# Designing a minibinder for protoporphyrinogen oxidase

The target is protoporphyrinogen oxidase from Bacillales, possibly just one domain of it. Its site consists mostly of strands and loops, with both charged and nonpolar side chains.

Target sequence: MVQLHLEVLERCSKETEDTITAESNAFASTPIHYLKDNQGEFIYVECTQFNDIRIDAVALEFDDAFNLYTALFGLKLQKKHGEVIRQYLKDNVKSALGSSSAAFSGQEGLWELNIAVDCIEGFHEKMTLTEVCEMLYQFVAQLITTVEK

Starting binder, 66 residues: MTEEEAREIAEEFVKEVEEEAKKANSRQRRFLPRRLLSYFKKKNPEASKYRPILQWIFDEIQKRLQ

Predicted complex (target, then binder):
Amino acid sequence: MVQLHLEVLERCSKETEDTITAESNAFASTPIHYLKDNQGEFIYVECTQFNDIRIDAVALEFDDAFNLYTALFGLKLQKKHGEVIRQYLKDNVKSALGSSSAAFSGQEGLWELNIAVDCIEGFHEKMTLTEVCEMLYQFVAQLITTVEK
Amino acid sequence: MTEEEAREIAEEFVKEVEEEAKKANSRQRRFLPRRLLSYFKKKNPEASKYRPILQWIFDEIQKRLQ
Repeated sequence: MVQLHLEVLERCSKETEDTITAESNAFASTPIHYLKDNQGEFIYVECTQFNDIRIDAVALEFDDAFNLYTALFGLKLQKKHGEVIRQYLKDNVKSALGSSSAAFSGQEGLWELNIAVDCIEGFHEKMTLTEVCEMLYQFVAQLITTVEK
Repeated sequence: MTEEEAREIAEEFVKEVEEEAKKANSRQRRFLPRRLLSYFKKKNPEASKYRPILQWIFDEIQKRLQ
């Protein structure tokens, strides 16, 4: 099990995308349920260890259309891997409405992933922000391994 | 409201927001599918009762951003 050190934790407004507060590392121990309690916010996370799995930042938020905890991030893989990526999401994210998507950004040269973390095995609402990021890290690391096979 | 009526509303919505979506910068594009879906739900609560239509909107916006 990887242990992550979250270097940036920012509470941000969904409406403006502006930072409300840059939180200290102690905020990493906050339960993910914070997002459900504060649906006008998302939490922006930076972690240098994310580079090992080809992502540089994660946004965590609660989606009010499908009532899901979601992670939004860019994955630095070539466009040609789209079929493998979409199949991986189909196989490893519980089938629920709005639970996953992948769209290639030609401008940025990356995949925009949007994943309901509560549809990944191991999730519970008492998990801390760190624990959710660790679960997501493992999920993406497995995807990278699958693509590289 | 019938499901067919809700579908027509969803199709018109996606058409209306497509031009705005094409103008989105890379940072905005990351959030846009979830933000537009939330906006659709607030604007069209009766159509939003048809959950497969919400899924269609979510998927379609992402296709048009590619």

Every structure and binding effect described here is computed, not measured. Each trial makes substitutions in the binder and is compared with the running best.

## Binder helices 2 and 3

Q: Trial 1 makes Y39K in helix 2 and Y50F in a loop. Is the variant affinity-enhancing, affinity-reducing or neutral?

A: Affinity-enhancing, as predicted. Neither position holds a steady contact with the target before or after, so the contacts do not explain the gain. Both substitutions are carried forward.

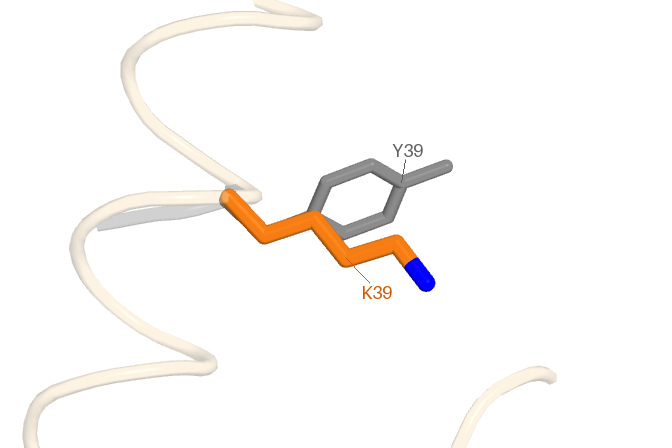
Y39K has no target residue near enough to draw; close-ups show the old side chain in gray, the new in orange and target residues in blue. These views use one predicted model apiece and draw its polar contacts as dashes; the text counts only contacts that most of the models share.

Q: Trial 2 makes L37M and F58N. True or false: the variant and the running best bind about equally?

A: False; predicted binding is far worse. L37 in helix 2 lies against target A65 and F66, and F58 in helix 3 against target G98, S101 and N114. The variant cannot be placed reliably. Losing nonpolar packing may be why, and both substitutions are dropped.

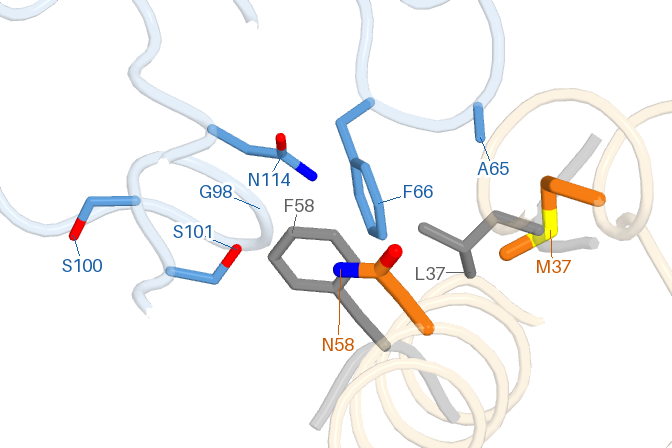
F58N and L37M with target A65, F66, G98, S101 and N114.

Q: What consequence do R35K and L54V have for binding in trial 3?

A: Predicted binding becomes much weaker. R35 in helix 2 forms a salt bridge with target E61 and a hydrogen bond to the backbone of K14, while L54 in helix 3 rests on target F66. Both replacements are shorter and may not reach, but the variant's pose is too uncertain to tell. Neither stays.

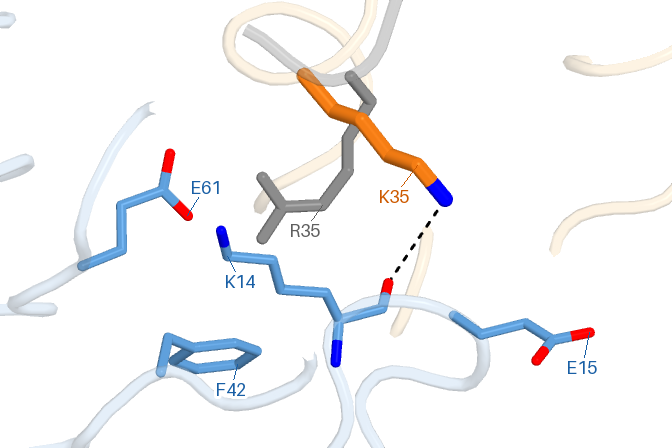
R35K with target K14, E15, F42 and E61.

Q: Does trial 4, with Q28L and F58M, leave the target bound more firmly?

A: No, far less firmly in the prediction. Q28 in helix 2 only grazes target E17, while methionine at 58 replaces a flat, well-packed ring with a flexible chain. No dependable pose emerges, so the cause is unclear, and the pair is discarded.

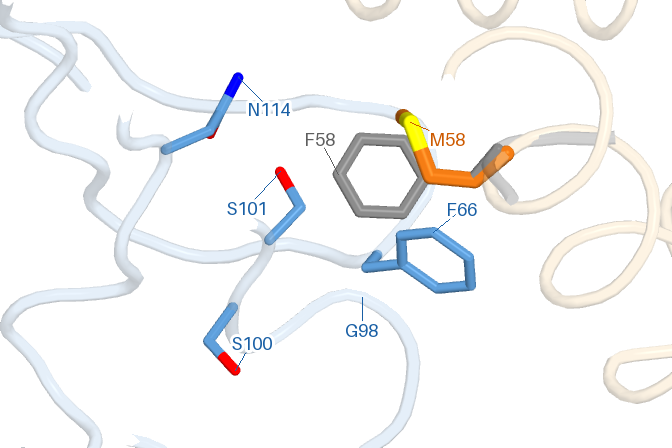
F58M, laid onto the earlier design's pose, with target F66, G98, S101 and N114.

## Helix 3 and the target's L97 to A103 stretch

Q: What would you expect from R51L and Q62V in trial 5?

A: Expect stronger binding, probably. L51 keeps the arginine's packing on target L97 but gives up target F66 and a hydrogen bond to the A65 backbone. V62 packs against target S101, where glutamine made a hydrogen bond. Binder Q66 also gains a hydrogen bond to target R86. Nonpolar contact may suit this stretch, though neither substitution can be credited alone. Both join the running best.

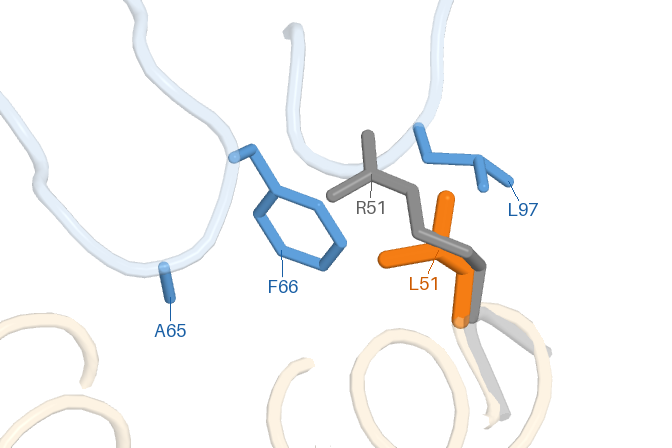
R51L with target A65, F66 and L97.

Q: How would you classify trial 6, with L51R and I57V?

A: Neutral in predicted affinity. The restored arginine touches target F66 as well as L97, and position 57 has no steady contact either way. Position 51 seems to accept either side chain, perhaps because both offer L97 a hydrocarbon surface. The running best stands.

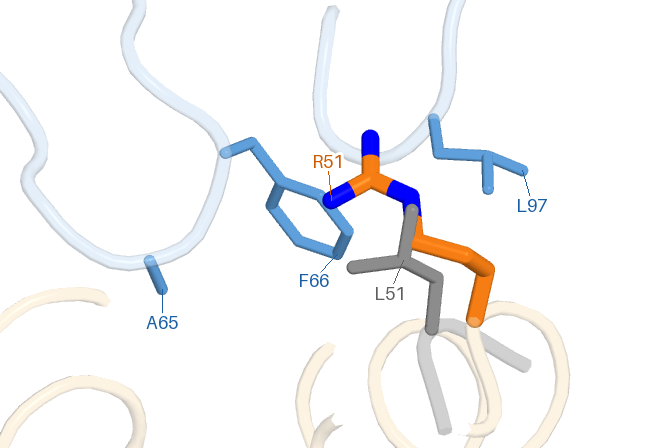
L51R with target A65, F66 and L97.

Q: Trial 7 makes P52E and F58Y, and the claim is that binding stays about equal. True or false?

A: False; the variant is predicted to bind worse. E52 gains contact with target L97. Y58 hydrogen-bonds to target S101 and N114 but no longer packs on G98, and binder V62 loses touch with S101. The new bonds apparently fail to repay the losses, and neither substitution is kept.

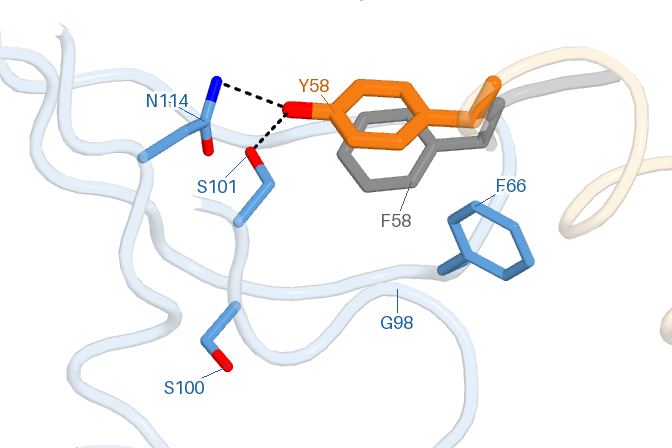
F58Y with target G98, S101 and N114.

Q: What do L54F and V62M do to binding in trial 8?

A: It becomes much weaker, by prediction. F54 reaches target A65 as well as F66, and M62 extends beyond target S101 to A102 and A103. Elsewhere, binder S26 loses its hydrogen bond to target E108. The extra bulk may disturb the fit, although the contacts alone hardly explain so large a drop. Both are dropped.

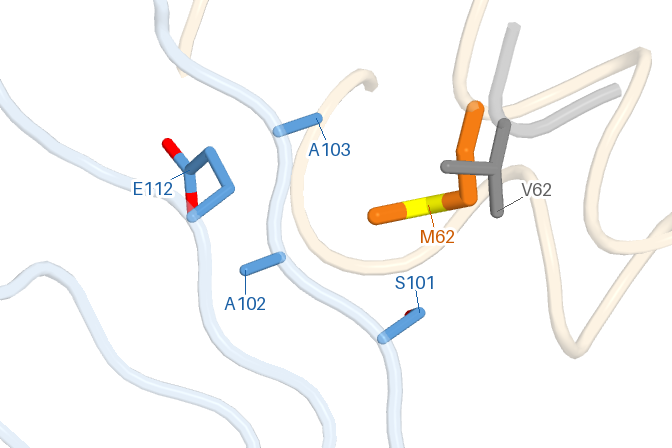
V62M with target S101, A102, A103 and E112.

## Around target G98 and N114

Q: Do R34A and V62N, in trial 9, hold the target more firmly?

A: No, the modelled hold is far weaker. R34 in helix 2 forms a salt bridge with target D63 and hydrogen bonds to N114 and the G98 backbone. Alanine loses these and merely brushes target E61. N62 makes only glancing contact with target S101 and A103, and the binder shifts. The lost arginine network is a plausible cause, though not an isolated one. Neither substitution stays.

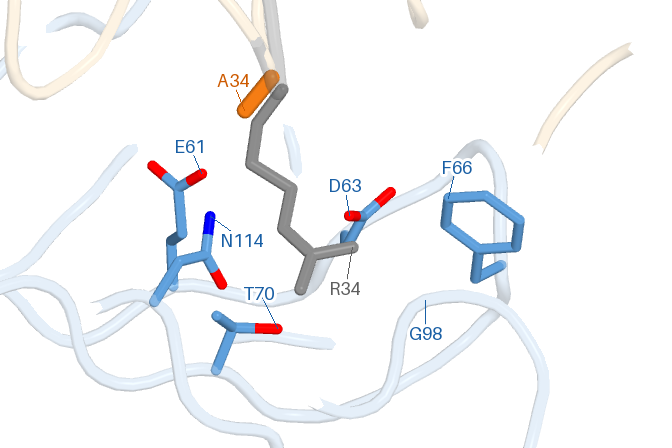
R34A with target E61, D63, G98 and N114.

Q: What would you expect from F58Y alone in trial 10?

A: Expect weaker binding, likely. Tyrosine again trades packing on target G98 for hydrogen bonds to S101 and N114, and this time the cost belongs to it alone. Burying a hydroxyl means stripping away its water, and fitting it in may move the ring off the glycine. F58 is retained.

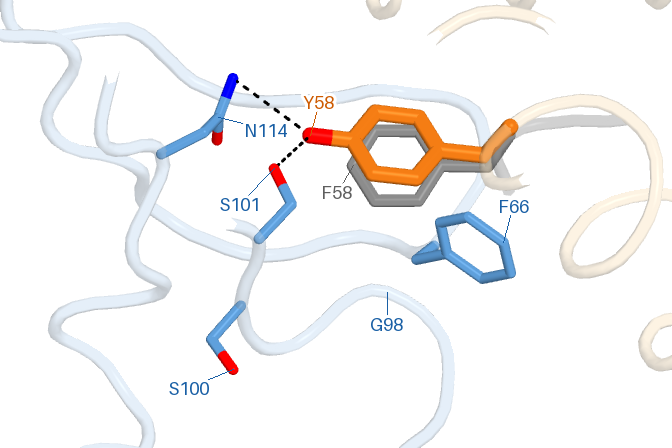
F58Y with target F66, G98, S101 and N114.

## Helix 2 and the target's strands

Q: Is trial 11, with S26H and F31T, affinity-enhancing, affinity-reducing or neutral?

A: It is computed to be affinity-reducing. H26 still touches target E108 but lacks the serine's hydrogen bond. F31 covers target F42, A59 and L72, whereas threonine keeps only L72 and hydrogen-bonds to E17. A small polar residue probably covers this nonpolar patch poorly. The pair is set aside.

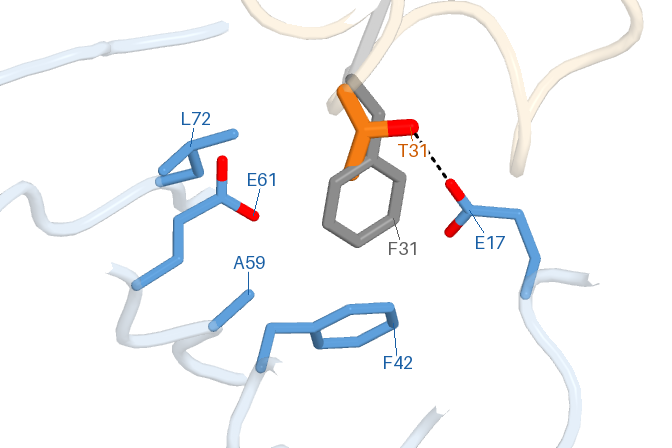
F31T with target E17, F42, A59 and L72.

Q: True or false: with R27H and R30E, trial 12 binds about as well as the running best?

A: False; it binds far worse in the model. H27 loses the arginine's salt bridge and backbone hydrogen bond with target E17. E30 touches target L72 and hydrogen-bonds to the F73 backbone, but forfeits salt bridges with D56 and E112. Putting negative charge near these acidic residues is probably unfavorable. Both arginines remain.

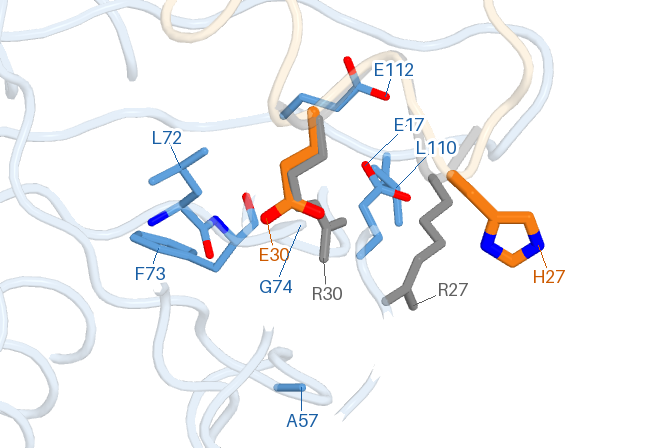
R30E and R27H with target E17, L72, F73 and E112.

Q: What consequence does L36A have in trial 13?

A: Predicted binding becomes stronger. Neither leucine nor alanine here contacts the target steadily. Nearby, binder R34 regains packing on target T70, while binder S38 loses its hydrogen bond to target D64. The effect seems indirect, perhaps a change in how helix 2 settles. L36A enters the running best.

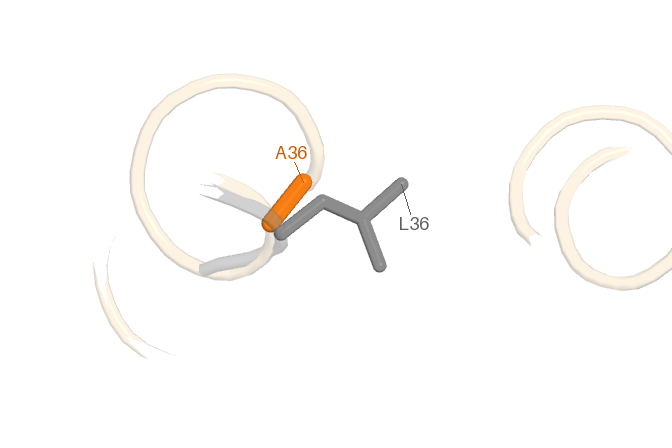
L36A, with no target residue near enough to draw.

Q: Is the target bound more firmly with R35K and F58S in trial 14?

A: No, much less firmly, as computed. K35 pairs with target E17 instead of E61, and S58 loses the ring's contacts with target G98 and S101. Binder R34 also gives up its salt bridge with target D63 and meets K14 instead. The loss may therefore reflect disruption beyond the substituted positions. Both are discarded.

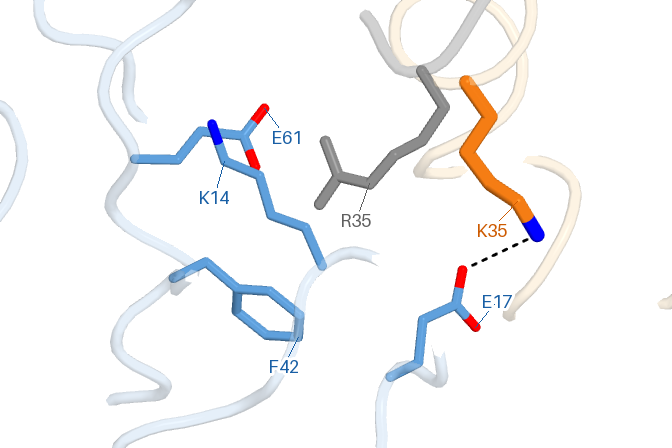
R35K with target K14, E17, F42 and E61.

Q: What would you expect from F31L and K41R in trial 15?

A: Expect weaker binding, most likely. L31 touches target F42 and E17 but loses A59 and L72. R41 hydrogen-bonds to the backbone of target A65 instead of D64 and adds packing on F66. The binder shifts, and its R30 leaves target L72 and F73. Like threonine, leucine may be too small to span the patch. Neither is kept.

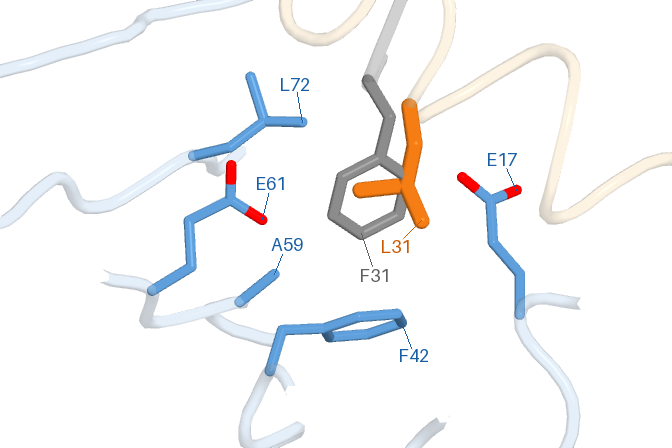
F31L with target E17, F42, A59 and L72.

Q: How would you classify trial 16, with R30L and F58V?

A: Strongly affinity-reducing, by prediction. L30 keeps the packing on target L72, F73 and E112 but cannot form salt bridges with D56 and E112, although binder R29 now pairs with E112. V58 touches target F66 instead of G98 and S101. Either the lost charge or the lost ring could be responsible, and both substitutions are dropped.

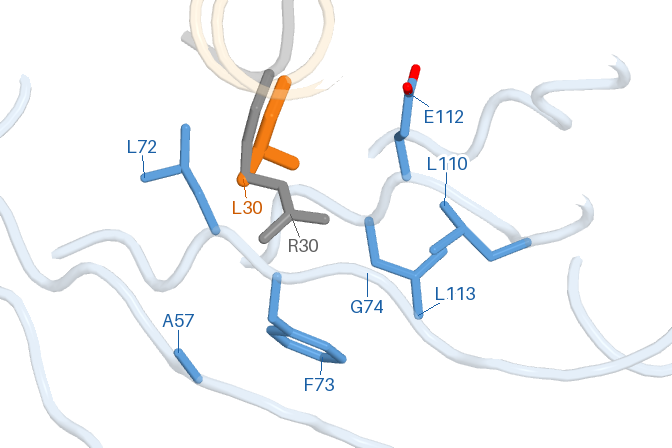
R30L with target L72, F73 and E112.

## What this target wants

The best design comes from trial 13 and carries L36A, Y39K, Y50F, R51L and Q62V. It is predicted to bind far better than the start, with a confidently modelled interface.

Final binder: MTEEEAREIAEEFVKEVEEEAKKANSRQRRFLPRRALSKFKKKNPEASKFLPILQWIFDEIVKRLQ

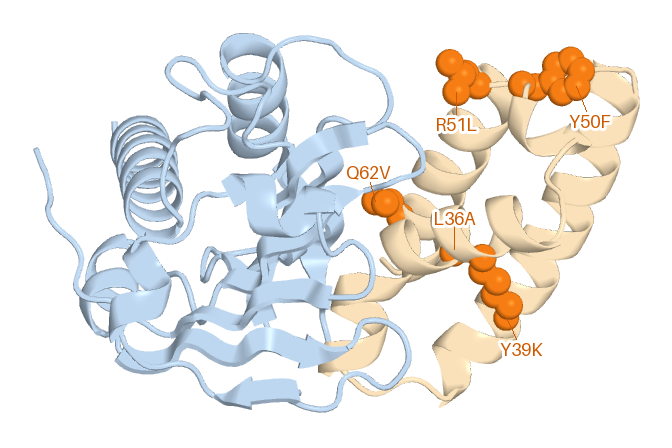
The final complex, with the target in pale blue, the binder in pale orange and side chains that differ from the start as orange spheres.

The predictions favor arginines along binder helix 2: R30 for target D56 and E112, R34 for D63, R35 for E61 and R27 for E17. They favor phenylalanine at binder 31, over target F42, A59 and L72, and at 58, against target G98 and S101. Leucines at binder 37 and 54 cover target F66, and compact V62 sits against target S101. Position 51 seems to take leucine or arginine, and alanine is favored over leucine at 36, outside the direct contacts. Most of these preferences rest on paired substitutions, so individual contributions remain uncertain.

The predictions argue against removing the arginines' charge, shrinking either phenylalanine, or adding bulk at 54 and 62 together. They also disfavor tyrosine at 58, even though it offers new hydrogen bonds.